Designing a minibinder against a DUF86 domain-containing protein

The target is a DUF86 domain-containing protein from Bacteroidales. Its site is a mostly helical surface, with aliphatic and aromatic side chains alongside several charged ones. The binder is a 65-residue minibinder. Every structure and binding outcome here is computed, and nothing has been measured.

Target sequence: MREEIRNVGRLEHMLQAINVLLEYRDKYSETDIKNDPILFFGFAKHIEIIGEAAYKLTLEYKAQHKEAPWAPIEKMRHILVHGYYKIDKDSVMQVLKEDIEPLKPIIQKLFDEELEKHKDEI

Starting binder: DKELEKIRKEFEQLERFVKMLIKAVEKAKGKSPLTEVDRNFFGGAFMVLAEIDPHLTERLKKALQ

Predicted structure:
């Protein structure tokens, strides 16, 4: 399988995680999220998933699509770097409140375009 | 000793989190099957918990030697 085709799946994984985060963010208060370990783990993991998927996109693809802020997105892969004992709750909440929703239209458009480009090869 | 007490506290905390995860899933399920969003969200929480434990048992075995 060519590397460019794998980018479609990586964009899909980013979009799926974005949608999960936005739906669950709307269900709970900031206090609930920070104080319920299970909610907090769910949010933190999906932020990490977005960053990991963006990290795995080919360098050529990211160079061709500078409309996305790849460097900030990729840093999300480090949200769990110290394990569950030391996750920075304020960083997680900042990402949830300010960074996820603006990504959705950007990643949705990129996914739709890449899927159409490679549709006959999937 | 101090390492054994730390390990014991970590096992107790992990057990508590697993019980909380089960309760959260049961509450979300209620009378209906979990939605795809629910499954993805709690699957992520499970992944965090699974990563916590992979070395804890080995640390206990080593500390008991």
């Amino acid at each position: 399988m060519r590397e460019e085709i794998r980018n479609v799946g990586r964009l899909e994984h980013m979009l799926q995680a974005i949608n999960v985060l936005l739906e669950y963010r709307d269900k709970y208060s900031e206090t609930d999220i920070k104080n319920d370990p299970i909610l907090f783990f769910g949010f933190a993991k999906h932020i990490e998933i977005i960053g990991e998927a963006a990290y795995k996109l080919t360098l050529e693809y990211k160079a061709q699509h500078k409309e996305a802020p790849w460097a900030p997105i990729e840093k999300m892969r480090h949200i769990l770097v110290h394990g569950y004992y030391k996750i920075d709750k304020d960083s997680v909440m900042q990402v949830l409140k300010e960074d996820i929703e603006p990504l959705k239209p950007i990643i949705q458009k990129l996914f739709d375009e890449e899927l159409e480009k490679h549709k006959d090869e999937i | 000793d101090k390492e054994l007490e730390k390990i014991r506290k970590e096992f107790e905390q992990l057990e508590r989190f697993v019980k909380m995860l089960i309760k959260a899933v049961e509450k979300a399920k209620g009378k209906s099957p979990l939605t795809e969003v629910d499954r993805n969200f709690f699957g992520g929480a499970f992944m965090v918990l699974a990563e916590i434990d992979p070395h804890l048992t080995e640390r206990l075995k080593k500390a008991l030697q």

The binder's first helix rests on target Pro37, Ile38 and Phe41, while its second spans the site from target Tyr24 and Lys27 to Lys45 and Tyr84. Both chains have a Phe41. Mutations are always in the binder, and each variant is built from and compared with the reference, meaning the best design so far.

1. F17L replaces a first-helix phenylalanine that touches target Pro37, Phe41 and Tyr84. With F17L in place, the binder is predicted to outperform the starting design by a wide margin, and it becomes the reference. Leucine keeps target Pro37 and Phe41 but gives up Tyr84. It may sit more comfortably on this nonpolar patch, though the contacts alone don't explain the gain.

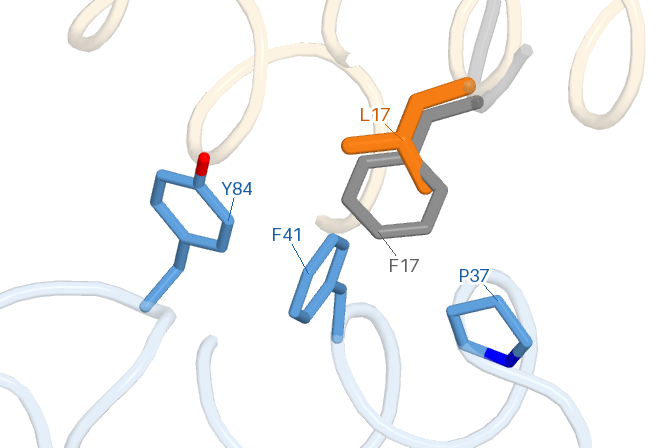
F17L beside target Pro37, Phe41 and Tyr84, with the old side chain gray, the new one orange and target residues blue. These views use one predicted model apiece and draw its polar contacts as dashes; the description keeps to bonds found in a majority of the models.

2. E36Q+F42Y changes two second-helix residues: Glu36, which has no lasting target contact, and Phe42, which leans on target Ile38. Binding is expected to stay about level with the reference, so neither mutation is kept. Tyr42 holds target Ile38 and adds Tyr24, while Gln36 stays unengaged. Either aromatic ring seems acceptable here.

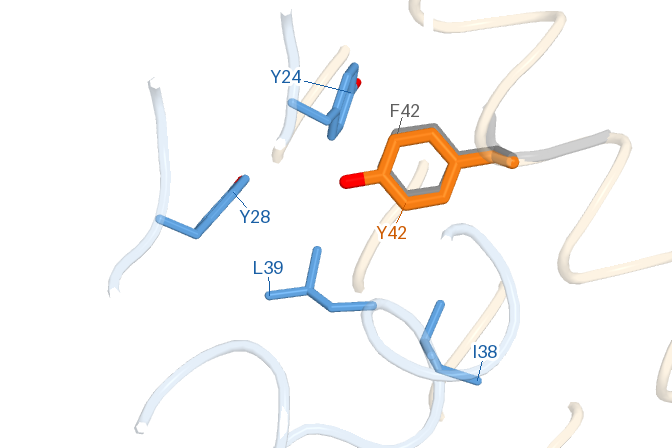
F42Y with target Tyr24, Tyr28, Ile38 and Leu39.

3. E26M+A28T+N40D+F42Y alters two noncontacting first-helix residues, plus Asn40, which has a backbone hydrogen bond with target His46, and Phe42, on target Ile38. The predicted effect is to strengthen binding, and all four mutations enter the reference. Asp40 and Tyr42 preserve the old contacts, Thr28 grazes target Tyr24, and Met26 finds no partner. So little changes at the interface that the source of the gain is unclear.

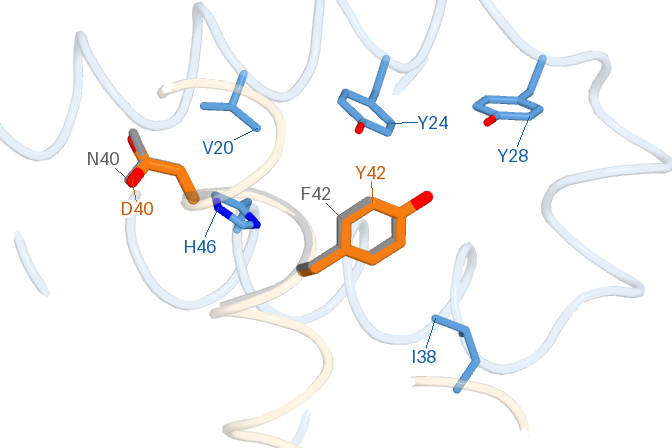
F42Y and N40D with target Val20, Tyr24, Tyr28, Ile38 and His46.

4. V37F enlarges a second-helix valine nestled against target Val20, Glu23 and Tyr24. With V37F, the modelled binder may well hold the target far less avidly. The ring reaches target Asn19 and keeps Val20 and Glu23, but loses Tyr24. It is probably too bulky to settle where valine does.

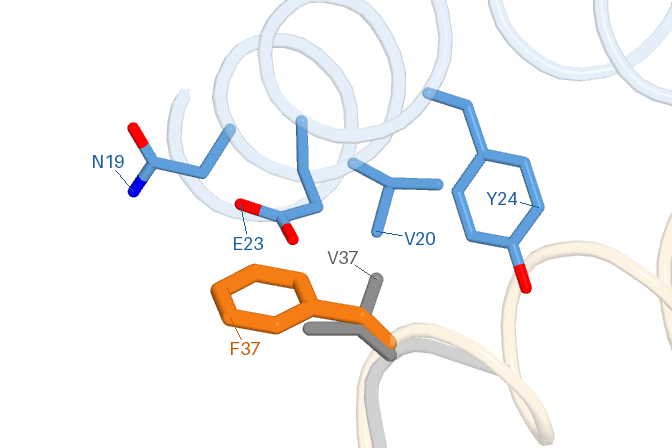
V37F with target Asn19, Val20, Glu23 and Tyr24.

5. L17E+A24S+F41L+Y42F involves both helices. Leu17 touches target Pro37 and Phe41, Ala24 and Tyr42 lie by target Ile38, and binder Phe41 sits among target Val20, Tyr24, Leu39, Gly42 and Phe43. The prediction places this variant far below the reference, with no reliable bound arrangement. A charge on a nonpolar patch and the loss of a well-surrounded ring are both plausible causes.

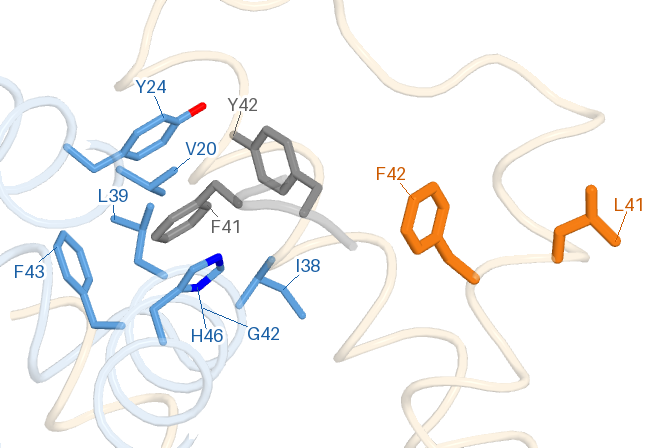
F41L and Y42F, overlaid on the earlier design's pose, with target Val20, Tyr24, Ile38, Leu39, Gly42, Phe43 and His46.

6. L49P swaps out a second-helix leucine that contacts target Phe41. With L49P in place, the binder is predicted to underperform the reference severely, and its position on the target becomes uncertain. Proline lacks the amide hydrogen needed for helical hydrogen bonding, so it likely distorts the helix carrying most of the interface.

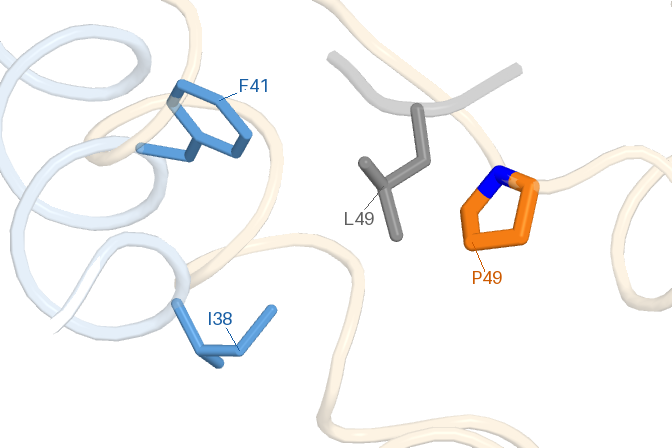
L49P, overlaid on the earlier design's pose, with target Ile38 and Phe41.

7. L21R+D38E+Y42F+L49P changes Leu21 and Tyr42, both on target Ile38, and Leu49, on target Phe41. It also replaces Asp38, which hydrogen-bonds to target Tyr24 and forms a salt bridge with Lys27. Binding is expected to fall sharply relative to the reference, and no dependable complex emerges. The proline could suffice, given variant 6, so little can be learned about the other mutations.

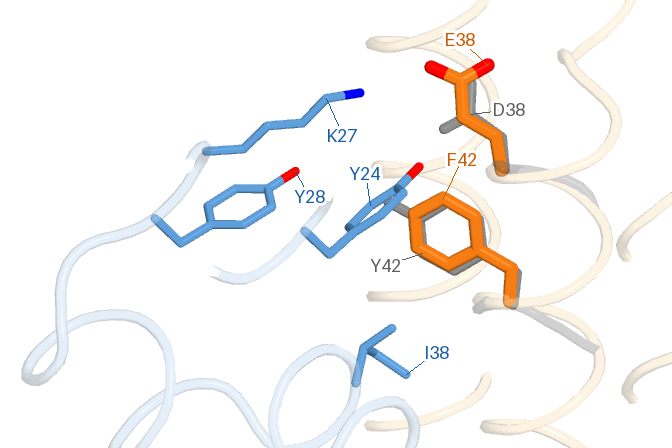
Y42F and D38E with target Tyr24, Lys27, Tyr28 and Ile38.

8. G44R+V48F adds bulk to the second helix, where Gly44 brushes target Phe41, Lys45 and His46, and Val48 rests on target Phe41 and Lys45. What the pair does to predicted binding is weaken it greatly. The binder cannot be placed with confidence. Crowding at either position is possible, as is repulsion between the arginine and target Lys45.

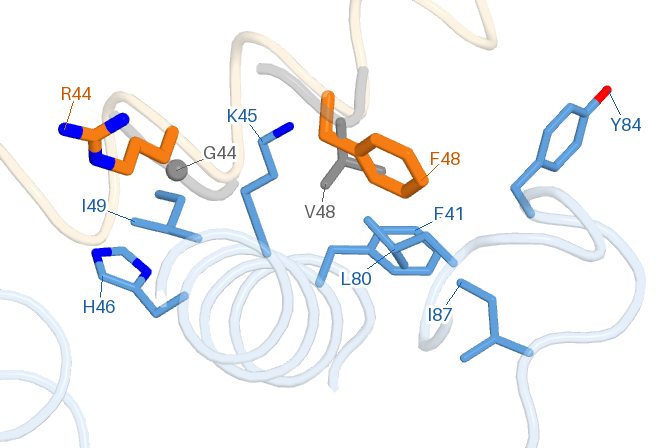
V48F and G44R with target Phe41, Lys45, His46, Ile49, Leu80, Tyr84 and Ile87.

9. L17F+T28A+D40N+Y42F restores the starting residues at positions facing target Pro37 and Phe41, Tyr24, His46 and Ile38, respectively. With these reversions, the binder may well bind much less avidly, according to the prediction. Phe17 regains target Tyr84, Ala28 loses the light touch on target Tyr24, and the other two keep their contacts. Variant 1 makes Phe17 the leading suspect, although it isn't isolated here.

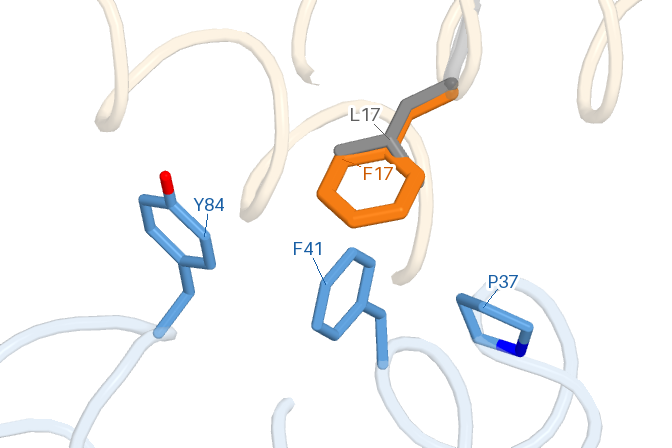
L17F with target Pro37, Phe41 and Tyr84.

10. D38E+Y42F lengthens the acid paired with target Tyr24 and Lys27, and removes the hydroxyl from the ring on target Ile38. The computation puts this variant far beneath the reference, without a trustworthy binding geometry. Since phenylalanine and tyrosine look interchangeable in variant 2, D38E is the likelier cause. Glutamate keeps the charge, but its extra methylene may misplace the carboxylate.

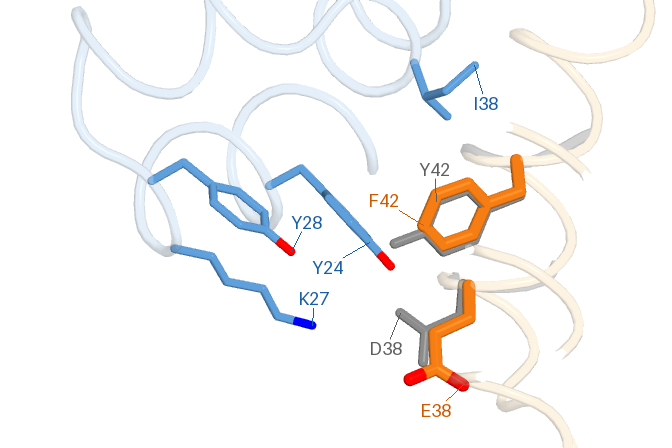
Y42F and D38E beside target Tyr24, Lys27, Tyr28 and Ile38.

11. M20F+V37R+F41H+L49F replaces four hydrophobic residues: Met20 on target Pro37 and Ile38, Val37 and binder Phe41 around target Val20 and Tyr24, and Leu49 on target Phe41. With these in place, the binder is predicted to fall far short of the reference. No convincing complex forms in the model. Putting arginine and histidine into nonpolar packing may be responsible, but the two new phenylalanines could contribute.

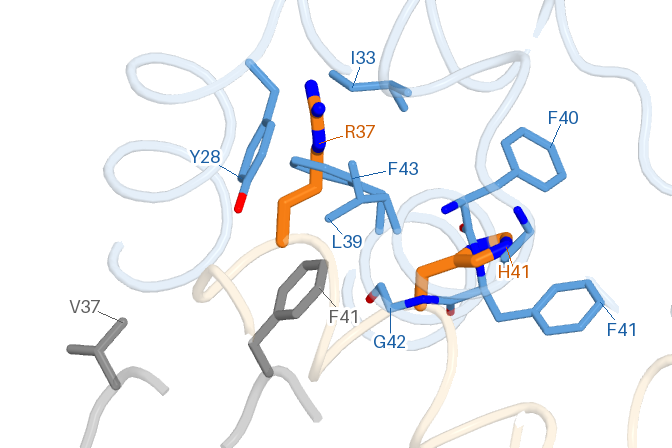
F41H and V37R, overlaid on the earlier design's pose, with target Tyr28, Ile33, Pro37, Leu39, Phe40, Phe41, Gly42 and Phe43.

12. Y42E exchanges the ring lying on target Ile38 for an acid. Binding is expected to decrease steeply relative to the reference, and the model settles on no clear orientation. This single mutation shows that position 42 matters. A carboxylate presumably covers isoleucine poorly and is costly to take out of water.

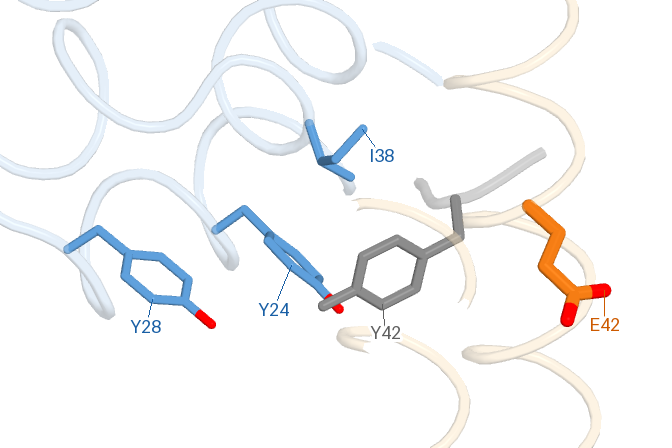
Y42E, overlaid on the earlier design's pose, with target Tyr24, Tyr28 and Ile38.

13. Y42M+G44Q replaces that same ring on target Ile38, along with the glycine skimming target Phe41, Lys45 and His46. The computed effect is to weaken binding greatly, leaving no reliable contacts to inspect. Methionine may be a poor substitute for a flat ring, glutamine may fit badly where the chains approach closely, or both.

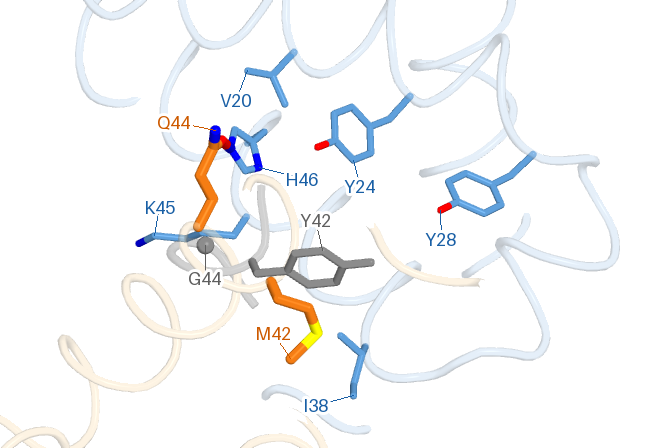
G44Q and Y42M with target Val20, Tyr24, Tyr28, Ile38, Lys45 and His46.

14. V48L adds a carbon to the side chain resting on target Phe41 and Lys45. With V48L, the modelled binder may well bind less avidly than the reference. Leucine keeps both contacts and also reaches target Leu80, so lost contacts don't explain the decline. Valine's compact shape may simply fit better.

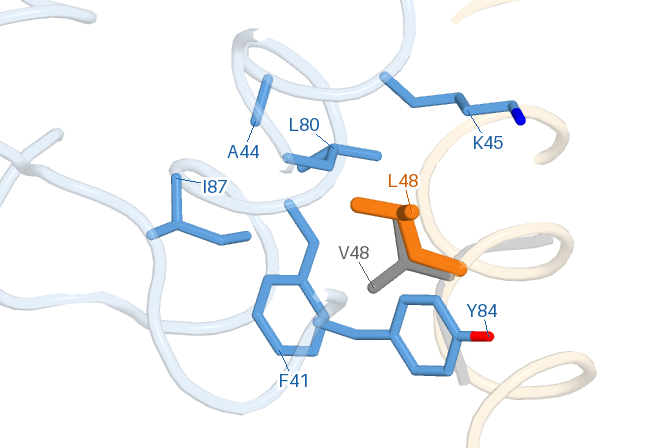
V48L with target Phe41, Ala44, Lys45, Leu80, Tyr84 and Ile87.

15. E10Q+A24L+V37I+D40L changes Glu10 and Ala24, which graze target Tyr84 and Ile38 respectively, Val37 on target Val20, Glu23 and Tyr24, and Asp40 at target His46. The prediction ranks it far below the reference. Ile37 and Leu40 retain the old contacts and Leu40 adds target Val20, with further packing gained along the second helix. However, Gln10 and Leu24 have no steady partners, Leu17 loses target Pro37 and Phe41, and Met20 loses target Pro37. Added bulk, perhaps at position 24, may lift the first helix away.

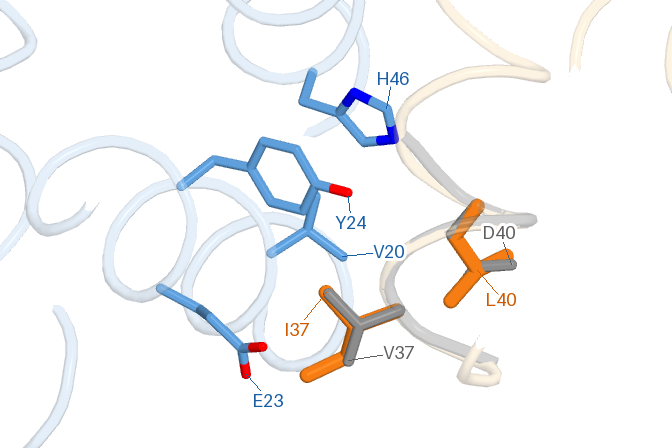
V37I and D40L with target Val20, Glu23, Tyr24 and His46.

16. L17W+P54D replaces the leucine on target Pro37 and Phe41 and a second-helix proline with no steady contact. With both in place, the binder is predicted to outperform the reference, and it takes over that role. Trp17 keeps leucine's partners, and Asp54 stays off the target. Binder Val48 now touches target Tyr84, and binder Glu51 hydrogen-bonds to that tyrosine despite nearing the like charge of target Glu48. The broad indole or the removal of proline could improve the seating, but the two can't be separated. Size alone evidently doesn't explain phenylalanine's showing at position 17.

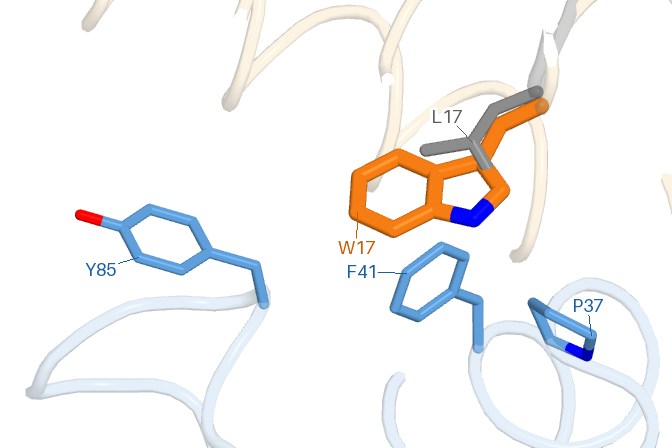
L17W with target Pro37, Phe41 and Tyr85.

17. E10D+G44L alters Glu10, now lightly touching target Tyr85, and Gly44, close to target Lys45 and His46. Binding is expected to decrease relative to the reference. Asp10 hydrogen-bonds to target Tyr85, and Leu44 meets target Lys45, His46 and Ile49. Meanwhile, target Tyr84 loses its packing with binder Val48 and its hydrogen bond with binder Glu51. Leucine may act as a wedge that shifts the helix, though Asp10 could share the blame.

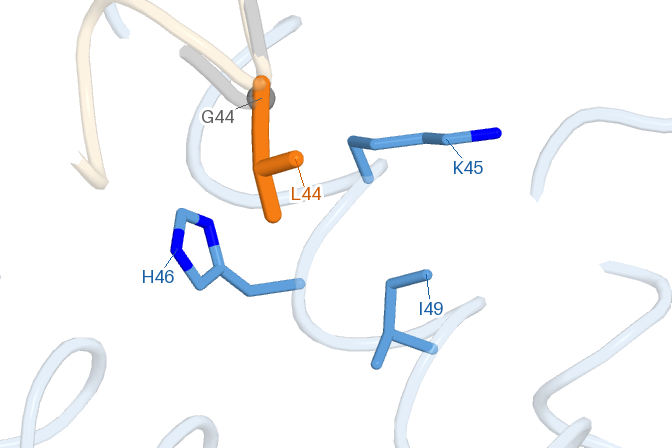
G44L with target Lys45, His46 and Ile49.

18. F41M substitutes a flexible chain for the binder ring among target Val20, Tyr24, Leu39, Gly42 and Phe43. What this does to predicted binding is weaken it, so the reference stands. Methionine loses target Leu39 and keeps the rest, while binder Ala45 picks up target Ile38. The rigid ring probably fills this hollow more completely.

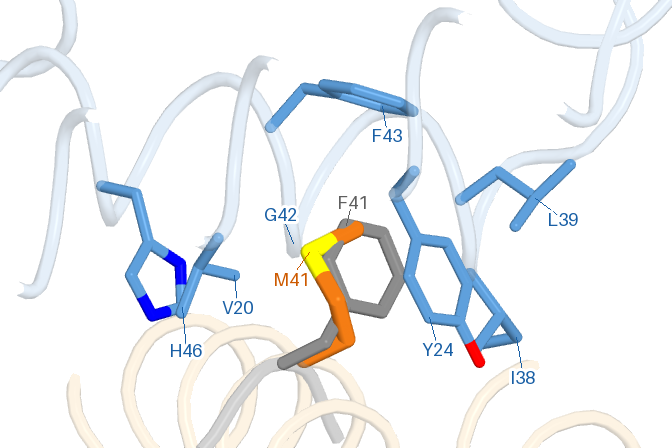
F41M with target Val20, Tyr24, Ile38, Leu39, Gly42, Phe43 and His46.

The best design overall is variant 16, which differs from the start by F17W+E26M+A28T+N40D+F42Y+P54D. It is predicted to bind far better than the starting binder, with a confidently modelled interface.

Final binder: DKELEKIRKEFEQLERWVKMLIKAVMKTKGKSPLTEVDRDFYGGAFMVLAEIDDHLTERLKKALQ

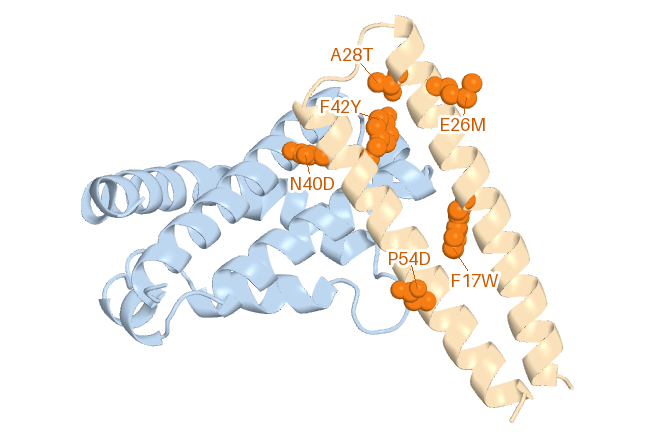
The whole final complex, with the target pale blue, the binder pale orange and side chains that differ from the start as orange spheres.

The predictions favor a binder that covers target Pro37, Ile38 and Phe41 with hydrophobic side chains. On the first helix, that means Met20, Leu21 and either leucine or tryptophan at position 17, the latter tested only alongside Asp54. On the second, it means Leu49 and an aromatic ring at position 42.

Around target Val20 and Tyr24, they favor phenylalanine at binder position 41 and a compact valine at 37. The preferred polar pairings are binder Asp38 with target Tyr24 and Lys27, a backbone hydrogen bond between binder position 40 and target His46, and binder Glu51 with target Lys45 and Tyr84. Binder Val48 and Ile52 also pack against that tyrosine.

The predictions argue against proline at binder position 49, an acid at 42, phenylalanine at 17 and extra bulk at 37 or 48. Replacing Gly44 or lengthening Asp38 also looks risky, though that evidence comes only from combined mutations. Several variants gain contacts and still rank lower, so a new contact is worth judging by whether both helices stay well seated.